Researcher: Two sequences to begin with, numbered one after another along each chain. The target is gamma-aminobutyric acid receptor-associated protein, possibly a single domain of it: MKFVYKEEHPFEKRRSEGEKIRKKYPDRVPVIVEKAPKARIGDLDKKKYLVPSDLTVGQFYFLIRKRIHLRAEDALFFFVNNVIPPTSATMGQLYQEHHEEDFFLYIAYSDESVYGL
The starting binder is an antibody Fv, with its heavy chain (HC) and light chain (LC): VH: QVQLVQSGAEVKKPGASVKVSCKASGYFFRLYAISWVRQAPGQGIEWMGWIDPASGHTNYAQKVQGRVTMTTDRSTSTAYMDLRSLRSDDTAVYYCARADPEMPGDKVVDFGLDVWGQGTTVTVSS VL: DVVMTQSPLSLPVTLGQPASISCRSSQSLVDSDGINYLNWFQQRPGQSPRRLIYKASNRASGVPDRFSGSGSGTDFTLKISRVEAEDVGFYYCMQNFDERPTFGGGTKVEIK

Modelled complex:
């Protein structure tokens, strides 16, 4: 999956920052959230989040829905490594399983259930 | 809707302690840090410290270091600020405010204070 | 701690006219990505503060477009393009560049 954050920030800077965050805030996980390519959905002006490990994916959906001003009927899908994560998983479980070597978890969002469409 | 509702006004004597509560609703309490600030009569706003409900980690302003303790109760979604050894210059309105979980640029934490409680007046007089 | 200095301390204004408030920080508030961690708050008489501007120039939700923020580094400005009666009160800048936010001393806006 493609992330503007990775294009704009060198790996060594991201890794240094992510490692520092994890040491200082061990009960939270750093997350990058970006709109999927070609998605027809509102933009997110804040991309980088520090969220509690025990927050569920479903609770994080609620936060993102509010920030992009979605109506109740509007669809929202998250993608982690091209897969839709279960809403009952915690952000800590998702982070442990899918964080990158820079210590960030990368999540794309879309109005479509298939990434890039 | 998001709200922070604080405990009522307090009148204290010098040397006493005060504990102000701040009950959160309408959002996931552990997601946002809570800052405490105060405003003396006719004066500006002074930051006192913050607490992260997810970890219990705190950071206190130097002027109140050693006299303040900030805690949370996740089961009731309530933050507390306990200020000890009160002096007359502690007379102020005390506010809680929540900090956005967005990380600023290459900085570690953002404490932007997007929602504020209604304030708690604490009067310290002999 | 970062010292925030506001001017003027008092700003009498005429309804319908522009108003401008200055804020200066003792150190730069811009990060390596060009983001300035400077906020503006409004406190109406008898009310809690509310956020008007974040990241130096972004209006918070529900804030009228007559409020705008500008500046970078150490010098920042809040402008009200046409002052309304409801704009009376105190205005504060705040830096959130680090984990120890600090406020300016405030500017009282009142109608002449």
Where does the binder sit?

Modeller: On a face rich in lysine and arginine, with greasy patches between the charges. The target's Arg28, Lys46, Lys48 and Arg67 lie near Tyr25, Leu50 and Leu63. HC does most of the work: Asp52 and Asp100 pair with basic residues, and Met103 packs among Ile21, Lys48, Tyr49 and Leu50. LC adds a few polar contacts, such as Glu99 with Lys24. Every effect on binding described here comes from a structure prediction model, not from a laboratory test.

Researcher: The first candidate joins HC Asp52Gly + HC Gly105Arg. Asp52 forms a salt bridge with the target's Arg28, and Gly105 makes a backbone hydrogen bond to Lys48. What happens?

Modeller: It is predicted to diminish binding severely, so the starting design remains the current lead. Neither new residue settles into a reliable predicted position. Gly52 has no charge to offer Arg28, and Arg105 brings positive charge to an already basic surface; either could be responsible.

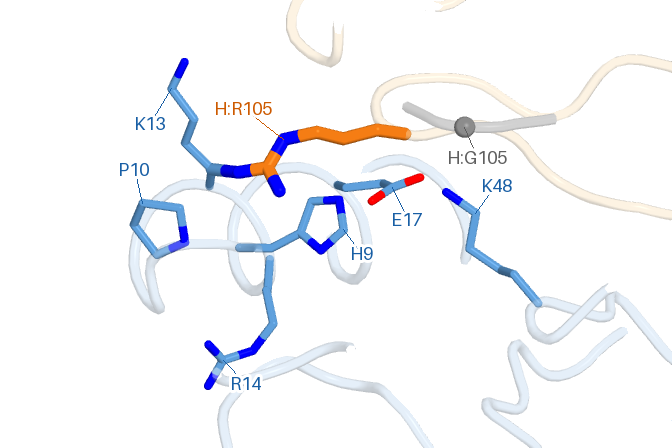
HC Gly105Arg near the target's His9, Pro10, Lys13, Arg14, Glu17 and Lys48, with the old side chain gray, the new one orange and the target's residues blue. Dashes in these pictures mark polar contacts in a single prediction; the text follows the consensus of the predictions, so the two can differ.

Researcher: Next is a single swap, HC Asp100Glu. Asp100 packs on the target's Lys46 and forms salt bridges with Lys46 and Arg67. Does one extra carbon matter?

Modeller: The modelled interaction gets stronger, and this becomes the current lead. Glu100 keeps both salt bridges, so the longer side chain may simply suit the site better. Elsewhere, HC Asp106 gains a salt bridge with Lys20 and HC His57 now packs on Tyr25, while HC Tyr32 loses its hydrogen bond to Arg67.

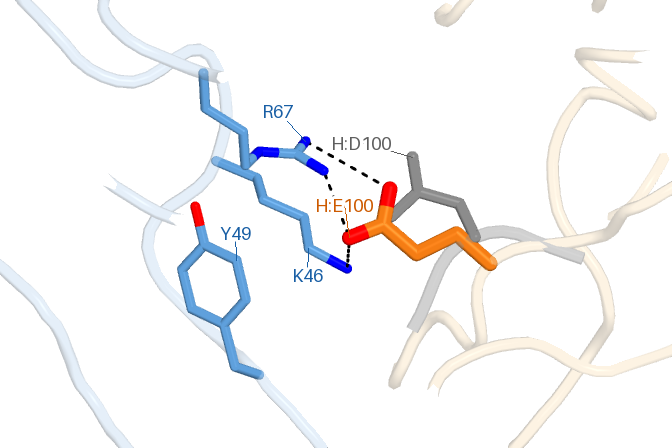
HC Asp100Glu beside the target's Lys46, Tyr49 and Arg67.

Researcher: Now HC His57Val. His57 packs on the target's Tyr25. What does valine do there?

Modeller: It comes out ahead in the prediction and is carried forward. Val57 packs on the same Tyr25, so the contact list hardly explains the gain. One inference is that a small nonpolar side chain suits the tyrosine ring better than a polar one.

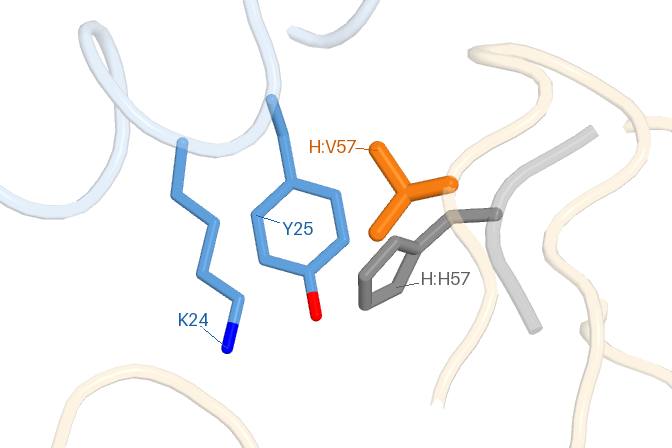
HC His57Val with the target's Lys24 and Tyr25.

Researcher: The next candidate pairs HC Arg30Gly + LC Pro101Ala. Arg30 packs on the target's Pro52, forms a salt bridge with Asp54 and makes a backbone hydrogen bond to Arg28. LC Pro101 has no steady contact. How does the pair fare?

Modeller: It is predicted to boost binding, and it replaces the current lead. Gly30 keeps the backbone hydrogen bond, and HC Arg74 picks up a salt bridge with Asp54, which may make up for the lost arginine. The two swaps were not separated, so neither can claim the gain.

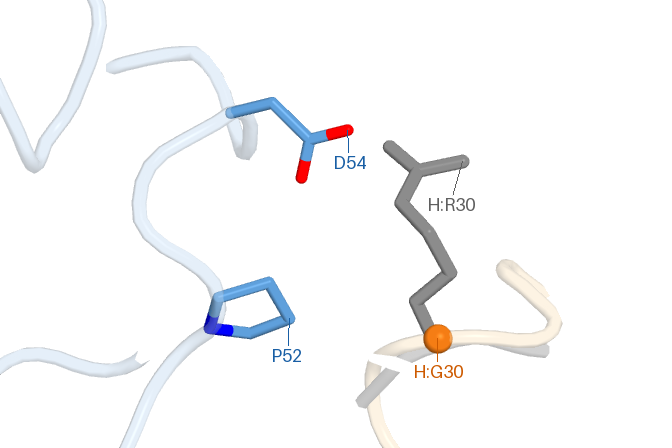
HC Arg30Gly near the target's Pro52 and Asp54.

Researcher: Four swaps together now: HC Asp52Glu + HC Pro101Ile + LC Ser32Asp + LC Ile35Asp. Asp52 again pairs with the target's Arg28. HC Pro101 only grazes Arg28, Lys46 and Leu50, LC Ser32 lightly meets His9, and LC Ile35 touches nothing steadily. What is the result?

Modeller: This candidate comes out ahead and becomes the current lead. Glu52 keeps the salt bridge with Arg28 and also packs on Tyr25. Ile101 packs on Arg28 and Leu50, with a backbone hydrogen bond to Lys46. LC Asp32 forms a salt bridge with Lys13 but sits close to Glu17, a like charge; LC Asp35 still has no steady contact. Fuller contact from the two larger HC side chains may help, though the bundle hides each swap's share.

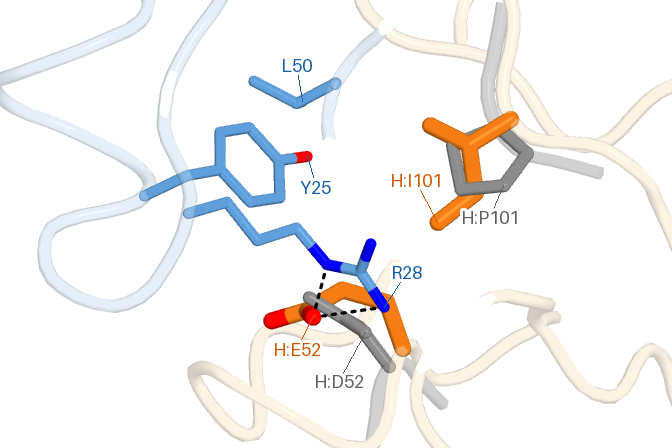
HC Asp52Glu and HC Pro101Ile with the target's Tyr25, Arg28 and Leu50.

Researcher: Then HC Gly30Phe + HC Asp106Tyr. Gly30 makes its backbone hydrogen bond to the target's Arg28; Asp106 packs on Glu17 and Lys20 and forms a salt bridge with Lys20. Do two aromatics suit these places?

Modeller: The modelled interaction gets much weaker, so the current lead stands. Phe30 packs on Leu55 and Gln59 but loses the hydrogen bond to Arg28. Tyr106 still packs on Glu17 and Lys20, yet has no negative charge for the lysine. Either loss could contribute.

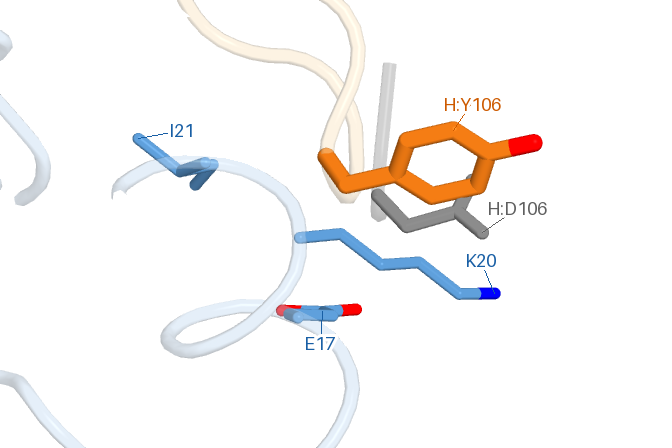
HC Asp106Tyr beside the target's Glu17, Lys20 and Ile21.

Researcher: What about HC Leu31Ile + HC Glu100Leu? Leu31 packs on the target's Leu63, and Glu100 holds salt bridges with Lys46 and Arg67.

Modeller: Far behind in the prediction; the current lead is kept. Ile31 shifts to Leu55 and gains a backbone hydrogen bond to Arg28, while Leu100 only brushes Arg67. Losing a negative charge between two basic residues is a likely reason, but Ile31 may share the blame.

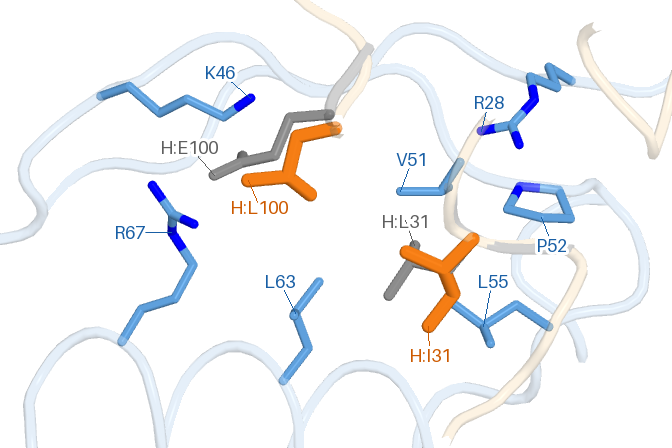
HC Leu31Ile and HC Glu100Leu near the target's Arg28, Lys46, Val51, Pro52, Leu55, Leu63 and Arg67.

Researcher: Another four-part candidate: HC Leu31Phe + HC Met103Leu + LC Asp33Tyr + LC Glu99Asp. Leu31 packs on the target's Leu63, and Met103 on Ile21, Lys48, Tyr49 and Leu50. LC Asp33 hydrogen-bonds to His9 near the like charge of Glu8, and LC Glu99 forms a salt bridge with Lys24.

Modeller: Predicted binding is about level, so the current lead stays. Phe31 reaches Val51, Leu55, Phe60 and Leu63, and Leu103 keeps all of methionine's contacts. LC Tyr33 packs on Tyr5 and His9, but the shorter LC Asp99 loses Lys24. Gains and losses may cancel, which leaves each swap's effect unknown.

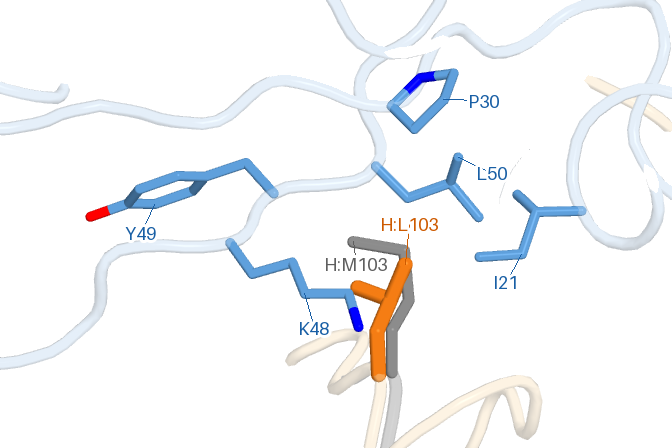
HC Met103Leu among the target's Ile21, Pro30, Lys48, Tyr49 and Leu50.

Researcher: Next, HC Ser55Leu + HC Val57His. Ser55 packs on the target's Tyr25 and hydrogen-bonds to the backbone of Asp27; Val57 packs on Lys24 and Tyr25.

Modeller: Together they are predicted to diminish binding sharply, and the current lead is unchanged. Leu55 packs on Pro26 and Asp27 but cannot replace serine's hydrogen bond. His57 keeps Tyr25 and loses Lys24. The missing hydrogen bond is one plausible cause, with histidine's part unresolved.

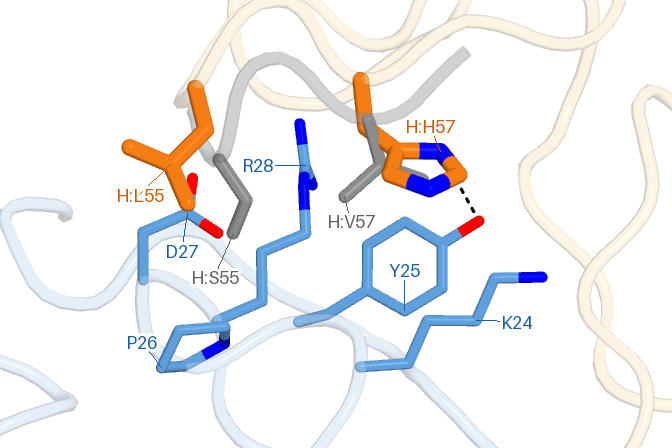
HC Ser55Leu and HC Val57His with the target's Lys24, Tyr25, Pro26, Asp27 and Arg28.

Researcher: A single light-chain swap, LC Asp32Ser, restores the starting residue. Asp32 has the salt bridge with the target's Lys13 and lies near Glu17. Is that aspartate important?

Modeller: Apparently not: the prediction barely moves, and the current lead stays. Ser32 only skims His9. Attraction to Lys13 may have been offset by repulsion from Glu17.

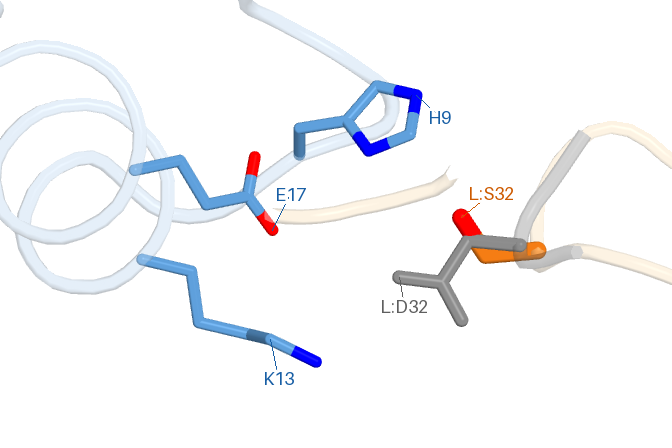
LC Asp32Ser near the target's His9, Lys13 and Glu17.

Researcher: And its neighbour, LC Asp33Leu? Asp33 hydrogen-bonds to the target's His9 with Glu8 close by.

Modeller: Again there is no clear change, and the current lead holds. Leu33 packs on Tyr5 and Lys48, while LC Asp32 trades Lys13 for a hydrogen bond to His9. New nonpolar contact may balance the lost polar ones.

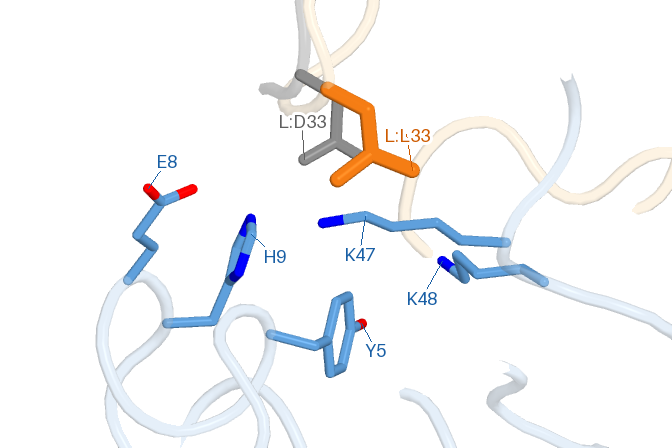
LC Asp33Leu with the target's Tyr5, Glu8, His9, Lys47 and Lys48.

Researcher: Back to the heavy chain with HC Leu31Lys alone. Leu31 packs on the target's Leu63. Can lysine stand in?

Modeller: It falls far behind, leaving the current lead in place. Lys31 still packs on Leu63 and adds a backbone hydrogen bond to Arg28, but its charge lies close to that of Arg67. Repulsion there is the likely problem. HC Ser55 also loses its contacts with Tyr25 and Asp27.

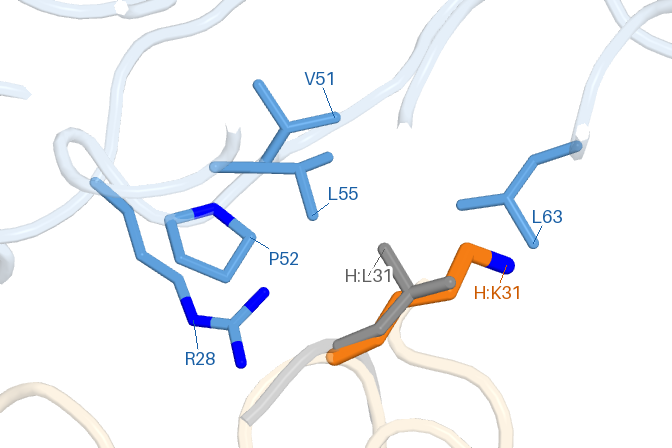
HC Leu31Lys beside the target's Arg28, Val51, Pro52, Leu55 and Leu63.

Researcher: Now HC Ala54Asn + HC Val57Tyr. Ala54 packs on the target's Asp27, Arg28 and Pro52; Val57 packs on Lys24 and Tyr25.

Modeller: The modelled interaction gets weaker, and the current lead remains. Asn54 gains a hydrogen bond to Arg28 and keeps Pro52; Tyr57 holds the same two residues as valine. However, HC Ser55 loses Tyr25 and Asp27, perhaps because the bulkier neighbours disturb it. Which swap matters more is unclear.

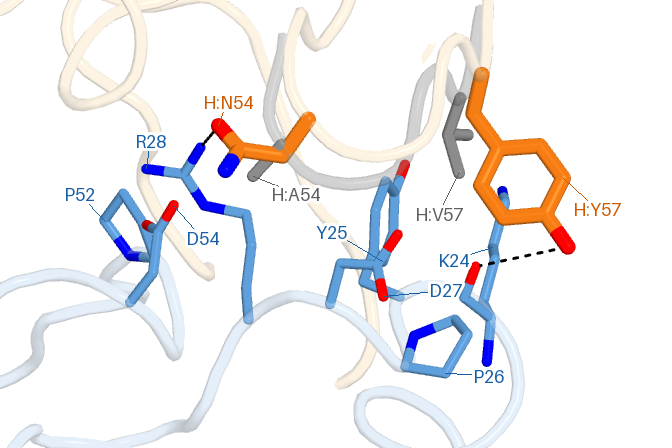
HC Ala54Asn and HC Val57Tyr near the target's Lys24, Tyr25, Pro26, Asp27, Arg28, Pro52 and Asp54.

Researcher: One more at a familiar position: HC Glu52Arg, alone. Glu52 packs on the target's Tyr25 and Arg28 and forms a salt bridge with Arg28.

Modeller: Predicted binding drops heavily, so the current lead is not replaced. Arg52 scarcely meets Tyr25 or Arg28. Reversing the charge turns attraction to Arg28 into repulsion, the simplest explanation.

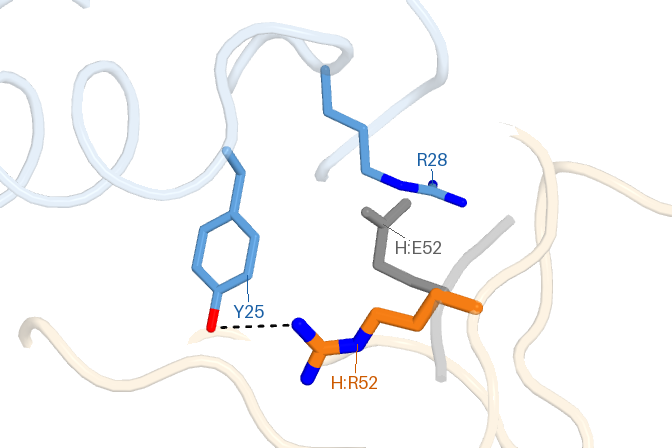
HC Glu52Arg with the target's Tyr25 and Arg28.

Researcher: So which design finishes best overall?

Modeller: The one from the four-swap candidate with HC Asp52Glu and HC Pro101Ile, which also carries the earlier gains. It is predicted to bind far better than the start: VH: QVQLVQSGAEVKKPGASVKVSCKASGYFFGLYAISWVRQAPGQGIEWMGWIEPASGVTNYAQKVQGRVTMTTDRSTSTAYMDLRSLRSDDTAVYYCARAEIEMPGDKVVDFGLDVWGQGTTVTVSS VL: DVVMTQSPLSLPVTLGQPASISCRSSQSLVDDDGDNYLNWFQQRPGQSPRRLIYKASNRASGVPDRFSGSGSGTDFTLKISRVEAEDVGFYYCMQNFDERATFGGGTKVEIK

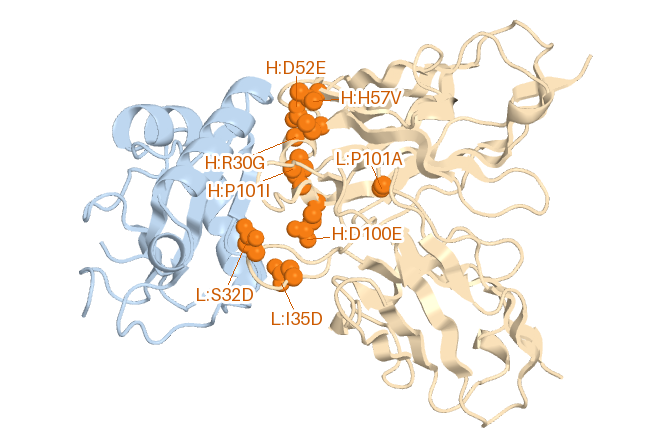
The whole final complex, target pale blue and binder pale orange, with side chains that differ from the start as orange spheres.

Researcher: What does this target want from a binder?

Modeller: The predictions favor negative charge on HC facing its basic residues. Position 52 wants an acid for Arg28: arginine alone is heavily penalised, and glutamate arrived in a winning bundle. Position 100 favors glutamate, between Lys46 and Arg67, over aspartate. Asp106 probably helps through Lys20, though its loss was tested only alongside Gly30Phe.

Between the charges, the surface favors nonpolar side chains that fit. Position 57 prefers valine to histidine against Tyr25. Position 31 should avoid lysine near Arg67; leucine serves well, and phenylalanine was tolerated within a mixed candidate. Met103 fills a greasy patch, where leucine was tolerated in that same mixture. Small residues look sensible at 30, 54 and 55, with Ser55 holding the backbone of Asp27, but the larger replacements there were tested only in pairs.

LC positions 32 and 33 look forgiving, so the predictions give more reason to protect the heavy-chain contacts first.